Researcher: The site on this target, a CxxC-containing alkylhydroperoxidase family enzyme from Actinomycetes, mixes greasy helical surfaces with charged side chains and exposed backbone. How does a nanobody cover the nonpolar parts while satisfying the polar groups beside them?

The target sequence is MRMPPVEPSVLTGEQRQLDEHVRKMMSGLHMPFTSTDENGALIGPFPVMLRFPGLARPLLEWFTSVTSGGVLPARVREVAILTTGSRYGAAYELYSHSRVAAAVGLPSGVIAGLAAGRRPSELTSEEAVAHDVAARLHSGAPLPEALYRAAVDCFGETGTAELVFLIAQYASVAMVLNAYDVPVPADAG

The starting nanobody is QVQLVESGGGLVQPGGSLRLSCAASGFKISKFRLTWVRQAPGKGPEWIADILRNGTTYRDDSTKGRFTISRDNAKNTLYLQMTSLKPEDTALYYCTAVKYVALLFGGLLLYRGPGTQVTVSS

Computed backbone of the complex, before any changes:
């Protein structure tokens, strides 16, 4: 493990402030996935972020700006996120968001299909558009006009922008997870 | 303190109508994405409809035209109006409220009610 979890007792200065900030934000949340290890240390992308708080704080702010006040349905967000995680093979992203996807009502077959890199036939119209936008953007080509218009028809201009920025956010975090070979927790299923 | 409680279920004949309510306490539904989900015995959860913070709704194609999601922010209550009910609609119906918190990898507030049973039979 390139970046093992950092026990809270050894954090100092800005690292400790960031850790406390993240834990305060998590307080009282329903977390359908494991976010701390047996010693109470944050896992996932946080060991990297705690070691480099100057890089991490802008990333967290960027996530906040897209996540807060967004207009996309939760199920649509999770389709785009799982499509992104599958494209980059980001194991922790797939682990955590498969559980979030289940919690927001995606069927297990759809989740398994998206995680495997497939386009499930059971996607609703809006979910299919979200999948196709994510898949096309990850191929490194501009969206075809018809797909762009389908996104605007489904989500409006504001929702389409949310979708595009969400896809970019989770691609960036997938790269961080892969750079540091971040493992999944033992309860991954 | 935080609670979602569904009501309005029951036994109804095919072709009938029901209005389900989901009353929230301990939080304001206007701040959340709200969803109706159903689960028939031996099956996984099935999404029915969403209503977003701005009032925009999304509905599953199979119930489109028969089921309508709505909310009353003043009463802090979510509704599902069901018409032209079929035996296939028999399920436990529950509501969820989701707010994404600004955490990397999607920490969320998720509230879910225990559900209300809808049984459609002759």

Modeller: Initially, its CDR3 loop lies against a largely hydrophobic region around target M25, F46 and F63, while CDR1 and CDR2 meet the stretch from target G70 to R77. Numbering is sequential along each chain, with no antibody scheme. All structures and effects on binding here are computed predictions, not measurements.

Researcher: What comes of mutating the binder's L to M at position 52 and L to Y at position 109?

Modeller: The predicted effect is strongly positive, and this variant becomes the current lead. In CDR2, M52 keeps leucine's contacts with target V71 and P73 but leaves L72. In CDR3, Y109 rests on target L29, as leucine does. Binder N54 and Y58 also gain contacts with target V71 and F155, respectively. These small shifts hardly explain so large a gain, and neither mutation can be credited alone.

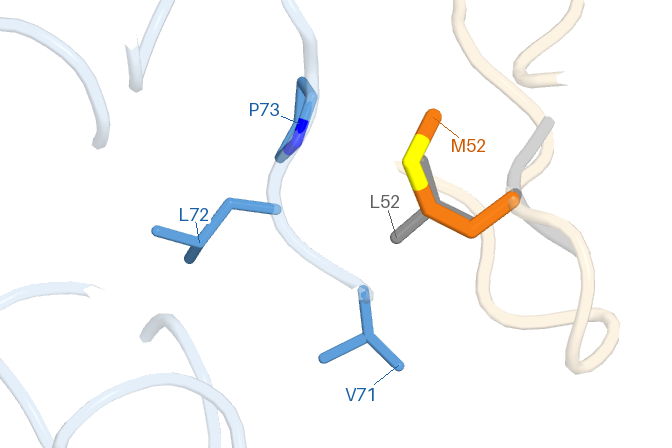
L to M at position 52, with the old side chain gray, the new one orange, and target V71, L72 and P73 blue. Here and below, any dashes link polar atoms that lie close in one sampled model; some don't hold up in repeat predictions, and the text doesn't count them.

Researcher: And M to I at position 52?

Modeller: That is predicted to be severely damaging, so M52 stays. Methionine lies against target V71 and P73, whereas the isoleucine variant cannot be placed reliably. Branching next to the backbone may fit poorly here, unlike the shapes of methionine and leucine.

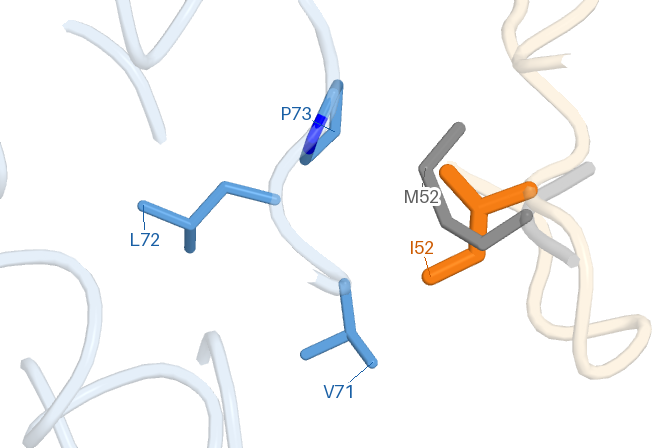
M to I at position 52, beside target V71, L72 and P73.

Researcher: In CDR3, what about F to Y at position 105 with L to H at position 110?

Modeller: The pair is computed to be highly unfavorable and is dropped. Binder F105 touches target P45, Y170 and V173, but tyrosine moves to M26 and F46. Histidine gives up leucine's contacts with target H30 and A103 without finding a stable partner, and binder R33 loses its packing against target P73 and A74. Either mutation could drive this disruption.

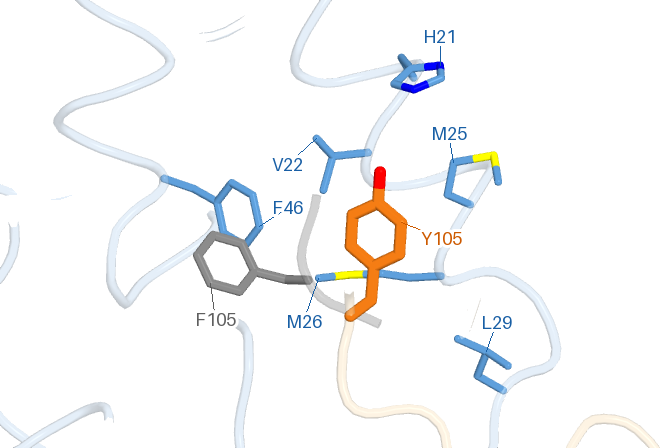
F to Y at position 105, with the old binder laid onto the new pose, near target M25, M26 and F46.

Researcher: What does R to I at position 33 do in CDR1?

Modeller: It is predicted to be tolerated, with no real change, and the current lead keeps arginine. R33 forms a salt bridge with target E162, hydrogen-bonds to the L72 backbone and touches P73 and A74. Isoleucine only grazes L72 and A74. Arginine also sits near the target's positive R77, so relief of that repulsion may offset the lost bonds.

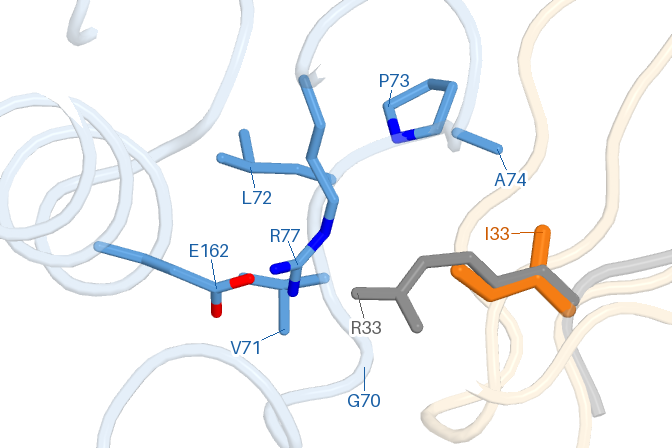
R to I at position 33, among target L72, A74, R77 and E162.

Researcher: How about D to K at position 50, in CDR2?

Modeller: This is expected to hurt badly, and aspartate is retained. D50 forms a salt bridge with target R75, and the lysine variant has no dependable pose. Putting a positive charge opposite arginine plausibly turns attraction into repulsion.

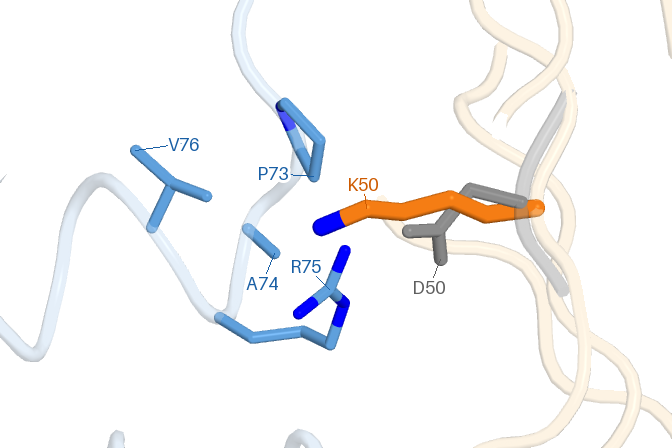
D to K at position 50, with the variant laid onto the earlier design's pose, near target P73, A74 and R75.

Researcher: Suppose V to I at position 101 accompanies F to Y at position 105.

Modeller: Together they are predicted to impair binding, and neither is kept. I101 adds target M25 to valine's contact with L29. Y105 leaves target Y170 but touches more residues, including F33, Y92 and H97, and hydrogen-bonds to E93. The added contacts do not explain the decline. Tyrosine here is suspect, though both variants containing it carry another mutation.

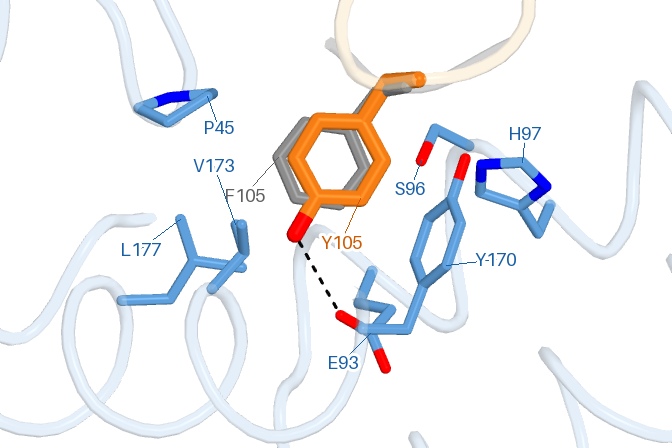
F to Y at position 105, with target P45, E93, H97 and Y170.

Researcher: What about L to I at position 103 with G to Y at position 107?

Modeller: The predicted effect is negative, so the current lead stands. Binder L103 spans target V22, M25, M26 and L29, while isoleucine reaches only M25 and L60. Where glycine merely brushes target L29 and M31, Y107 contacts both, adds M26 and F33, and hydrogen-bonds to S35. Lost leucine packing or lost glycine flexibility may outweigh those additions.

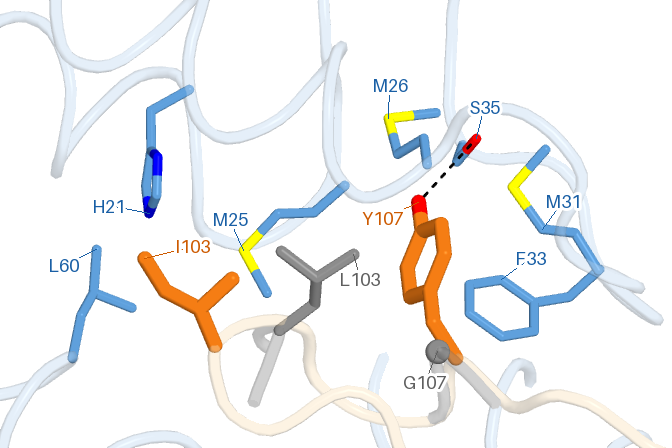
L to I at position 103 and G to Y at position 107, near target M25, M26, S35 and L60.

Researcher: And F to T at position 105, alone?

Modeller: That is predicted to improve binding, and T105 enters the current lead. Threonine keeps target P45, trades Y170 and V173 for F33 and Y92, and makes a backbone hydrogen bond to S96. Neighboring binder L104 now reaches target L59 and V173, although binder Y100 leaves target T67. The smaller side chain may let the loop settle more comfortably.

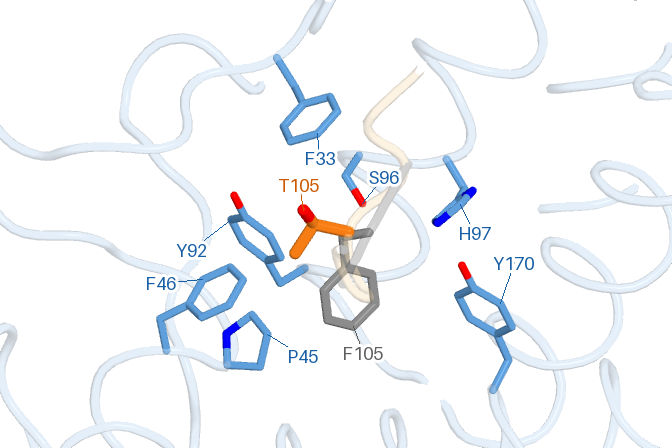
F to T at position 105, among target F33, P45, Y92 and S96.

Researcher: What follows from Y to E at position 58 with A to V at position 102?

Modeller: The combination is predicted to be very damaging and is discarded. In the current lead, Y58 covers target P73, E126 and F155, and A102 fits against target F63, T64 and T67. The variant's placement is too uncertain to assign contacts. Glutamate might repel E126, valine might crowd the helix, or both.

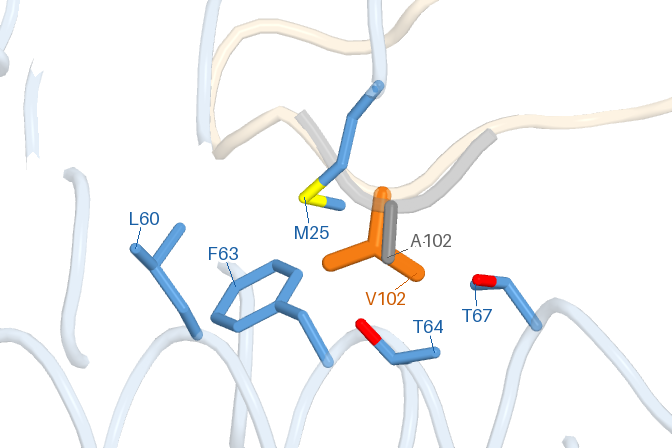
A to V at position 102, facing target F63, T64 and T67.

Researcher: How does T to L at position 105 fare?

Modeller: It is computed to be unfavorable, so threonine stays. Leucine retains target F33, P45 and Y92 and adds F46, but its backbone hydrogen bond shifts from target S96 to H97. Binder A102 also loses target T67, suggesting that the extra bulk displaces the loop.

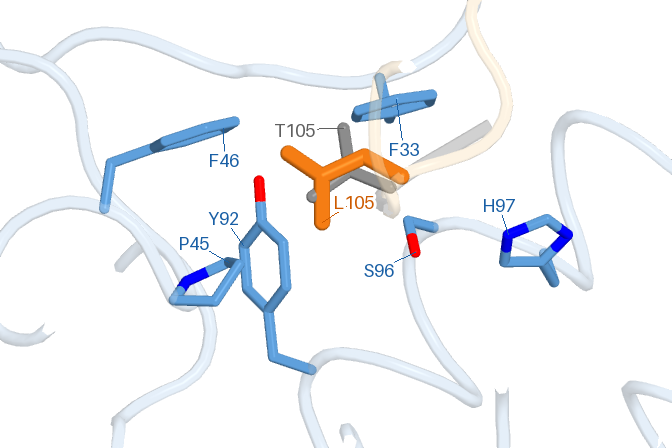
T to L at position 105, with target F46, Y92, S96 and H97.

Researcher: What if T to L at position 105 comes with A to G at position 102?

Modeller: The predicted effect is about neutral, leaving the current lead in place. G102 only skims target F63, T64 and T67, where alanine sits snugly. L105 again adds target F46, but now its backbone bonds to both S96 and H97. Only the glycine distinguishes this variant from the previous one, so it appears to compensate for leucine, perhaps by giving the loop room.

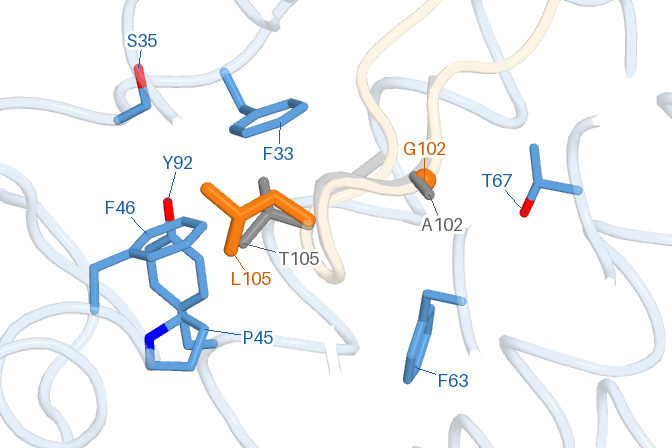
T to L at position 105 and A to G at position 102, near target F33, F46, F63 and T67.

Researcher: What about restoring two starting residues, M to L at position 52 and Y to L at position 109?

Modeller: The reversal is expected to hurt and is not adopted. L52 regains target L72, and position 109 still touches target L29. Elsewhere, binder R33 loses target P73 and binder R53 loses target G69. This supports M52 and Y109 as a pair without separating their contributions.

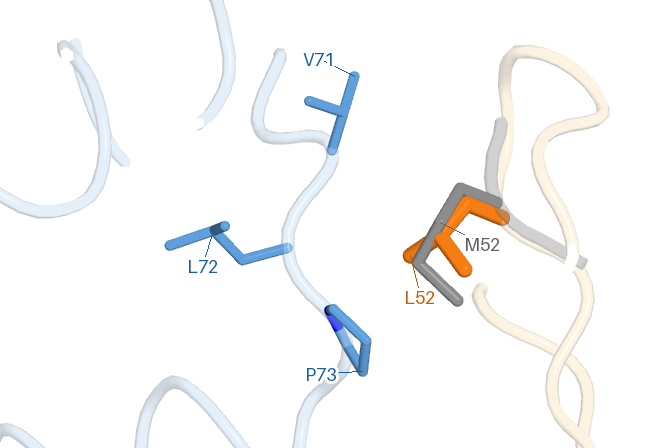
M to L at position 52, beside target V71, L72 and P73.

Researcher: And R to H at position 53 with Y to N at position 58, both in CDR2?

Modeller: The predicted effect is sharply negative, and both are set aside. R53 hydrogen-bonds to the target's S68 backbone and touches G69, while Y58 lies across target P73, E126 and F155. No trustworthy pose emerges for the variant, but the shorter replacements may be unable to reach those partners.

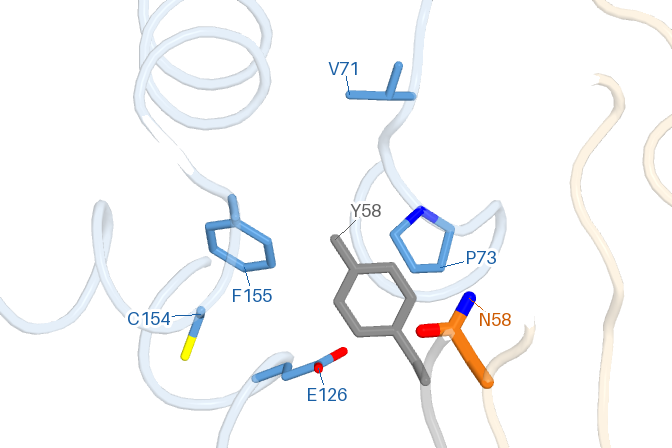
Y to N at position 58, near target P73, E126 and F155.

Researcher: What happens with R to L at position 33 and G to M at position 106?

Modeller: They are predicted to impair binding greatly, so the current lead is unchanged. L33 touches target G70 and A74 but lacks arginine's bonds to E162 and L72. Binder G106 lightly meets target F33, H97 and V100, whereas methionine extends to S35, P45, F46 and Y92. Since isoleucine is tolerated at position 33, crowding at 106 is a plausible cause, though this pair cannot establish it.

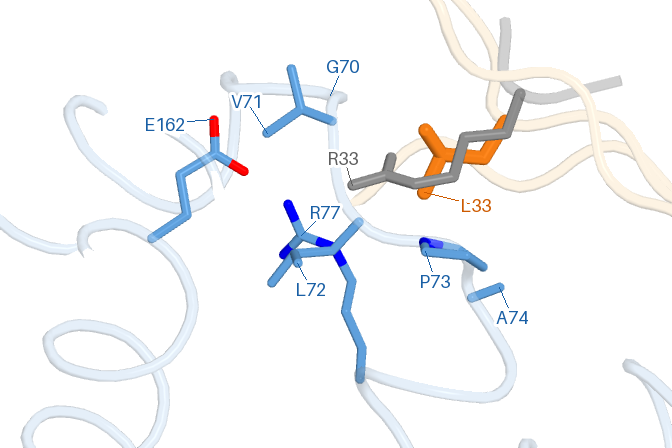
R to L at position 33, among target G70, L72, A74 and E162.

Researcher: How about V to G at position 101 with L to P at position 104?

Modeller: This variant is predicted to be advantageous and becomes the current lead. Glycine gives up valine's packing against target M25 and L29. Proline keeps target F63 and V173, sheds M49, L59 and L60, and gains backbone hydrogen bonds to H97 and Y170. Binder L103 picks up target V22 and F46, and binder Y100 bonds to the target's A74 backbone. A flexible glycine and a rigid proline may together reshape the loop, aiming proline's carbonyl at the target's donors.

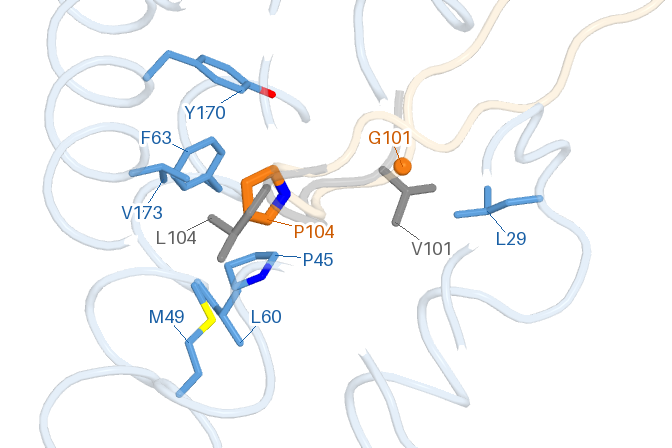
L to P at position 104 and V to G at position 101, with target L29, F63, Y170 and V173.

Researcher: What about Y to L at position 58 with Y to M at position 100?

Modeller: That is computed to be strongly unfavorable, and both tyrosines stay. L58 holds target P73 and E126 but loses F155. M100 still touches target A74 and R77, but tyrosine's hydrogen bonds to E78 and the A74 backbone disappear. Binder T105 also loses a backbone bond to target H97. Nonpolar bulk seems insufficient at one or both positions.

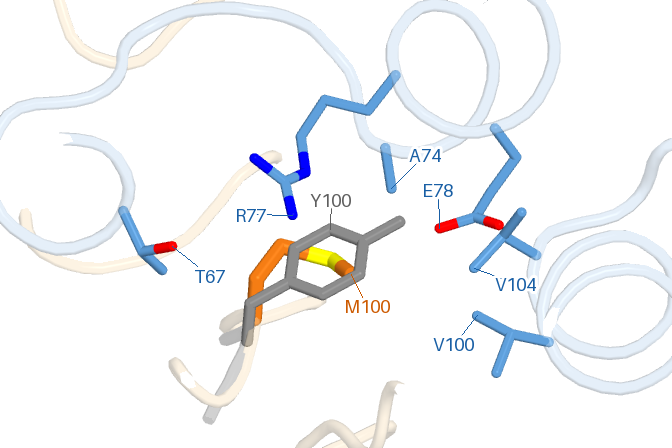
Y to M at position 100, beside target A74, R77 and E78.

Researcher: Which design comes out best overall?

Modeller: The current lead, carrying M52, G101, P104, T105 and Y109. Its modelled interface is confident, and it is predicted to bind far better than the start.

Its sequence is QVQLVESGGGLVQPGGSLRLSCAASGFKISKFRLTWVRQAPGKGPEWIADIMRNGTTYRDDSTKGRFTISRDNAKNTLYLQMTSLKPEDTALYYCTAVKYGALPTGGLYLYRGPGTQVTVSS

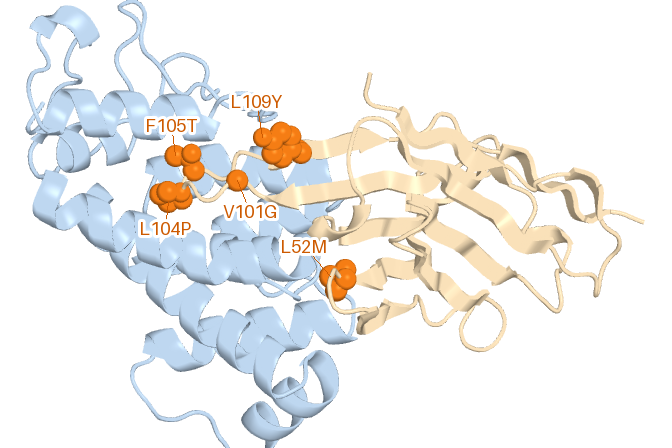
The final complex, with the target pale blue, the binder pale orange and side chains that differ from the start as orange spheres.

Researcher: So what does this target want from a binder?

Modeller: The predictions favor a CDR3 that combines hydrophobic packing with backbone hydrogen bonds. Binder L103 covers target V22, M25, M26 and F46, while P104, paired with G101, and a small T105 present backbone to target S96, H97 and Y170. Binder L108, Y109 and L110 follow the target loop around L29 and H30.

Around target P73, they favor M52, supported together with Y109, and keeping tyrosines at binder positions 58 and 100 for ring packing and hydrogen bonding. Position 33 accepts arginine or isoleucine despite arginine's salt bridge.

They argue against lysine at binder position 50, isoleucine at 52, and leucine at 105 unless glycine occupies 102. Less certainly, because those mutations come in pairs, they disfavor tyrosine at 105 and bulky replacements for the glycines at 106 and 107. At this site, the fit of the loop appears to matter more than added side-chain contact.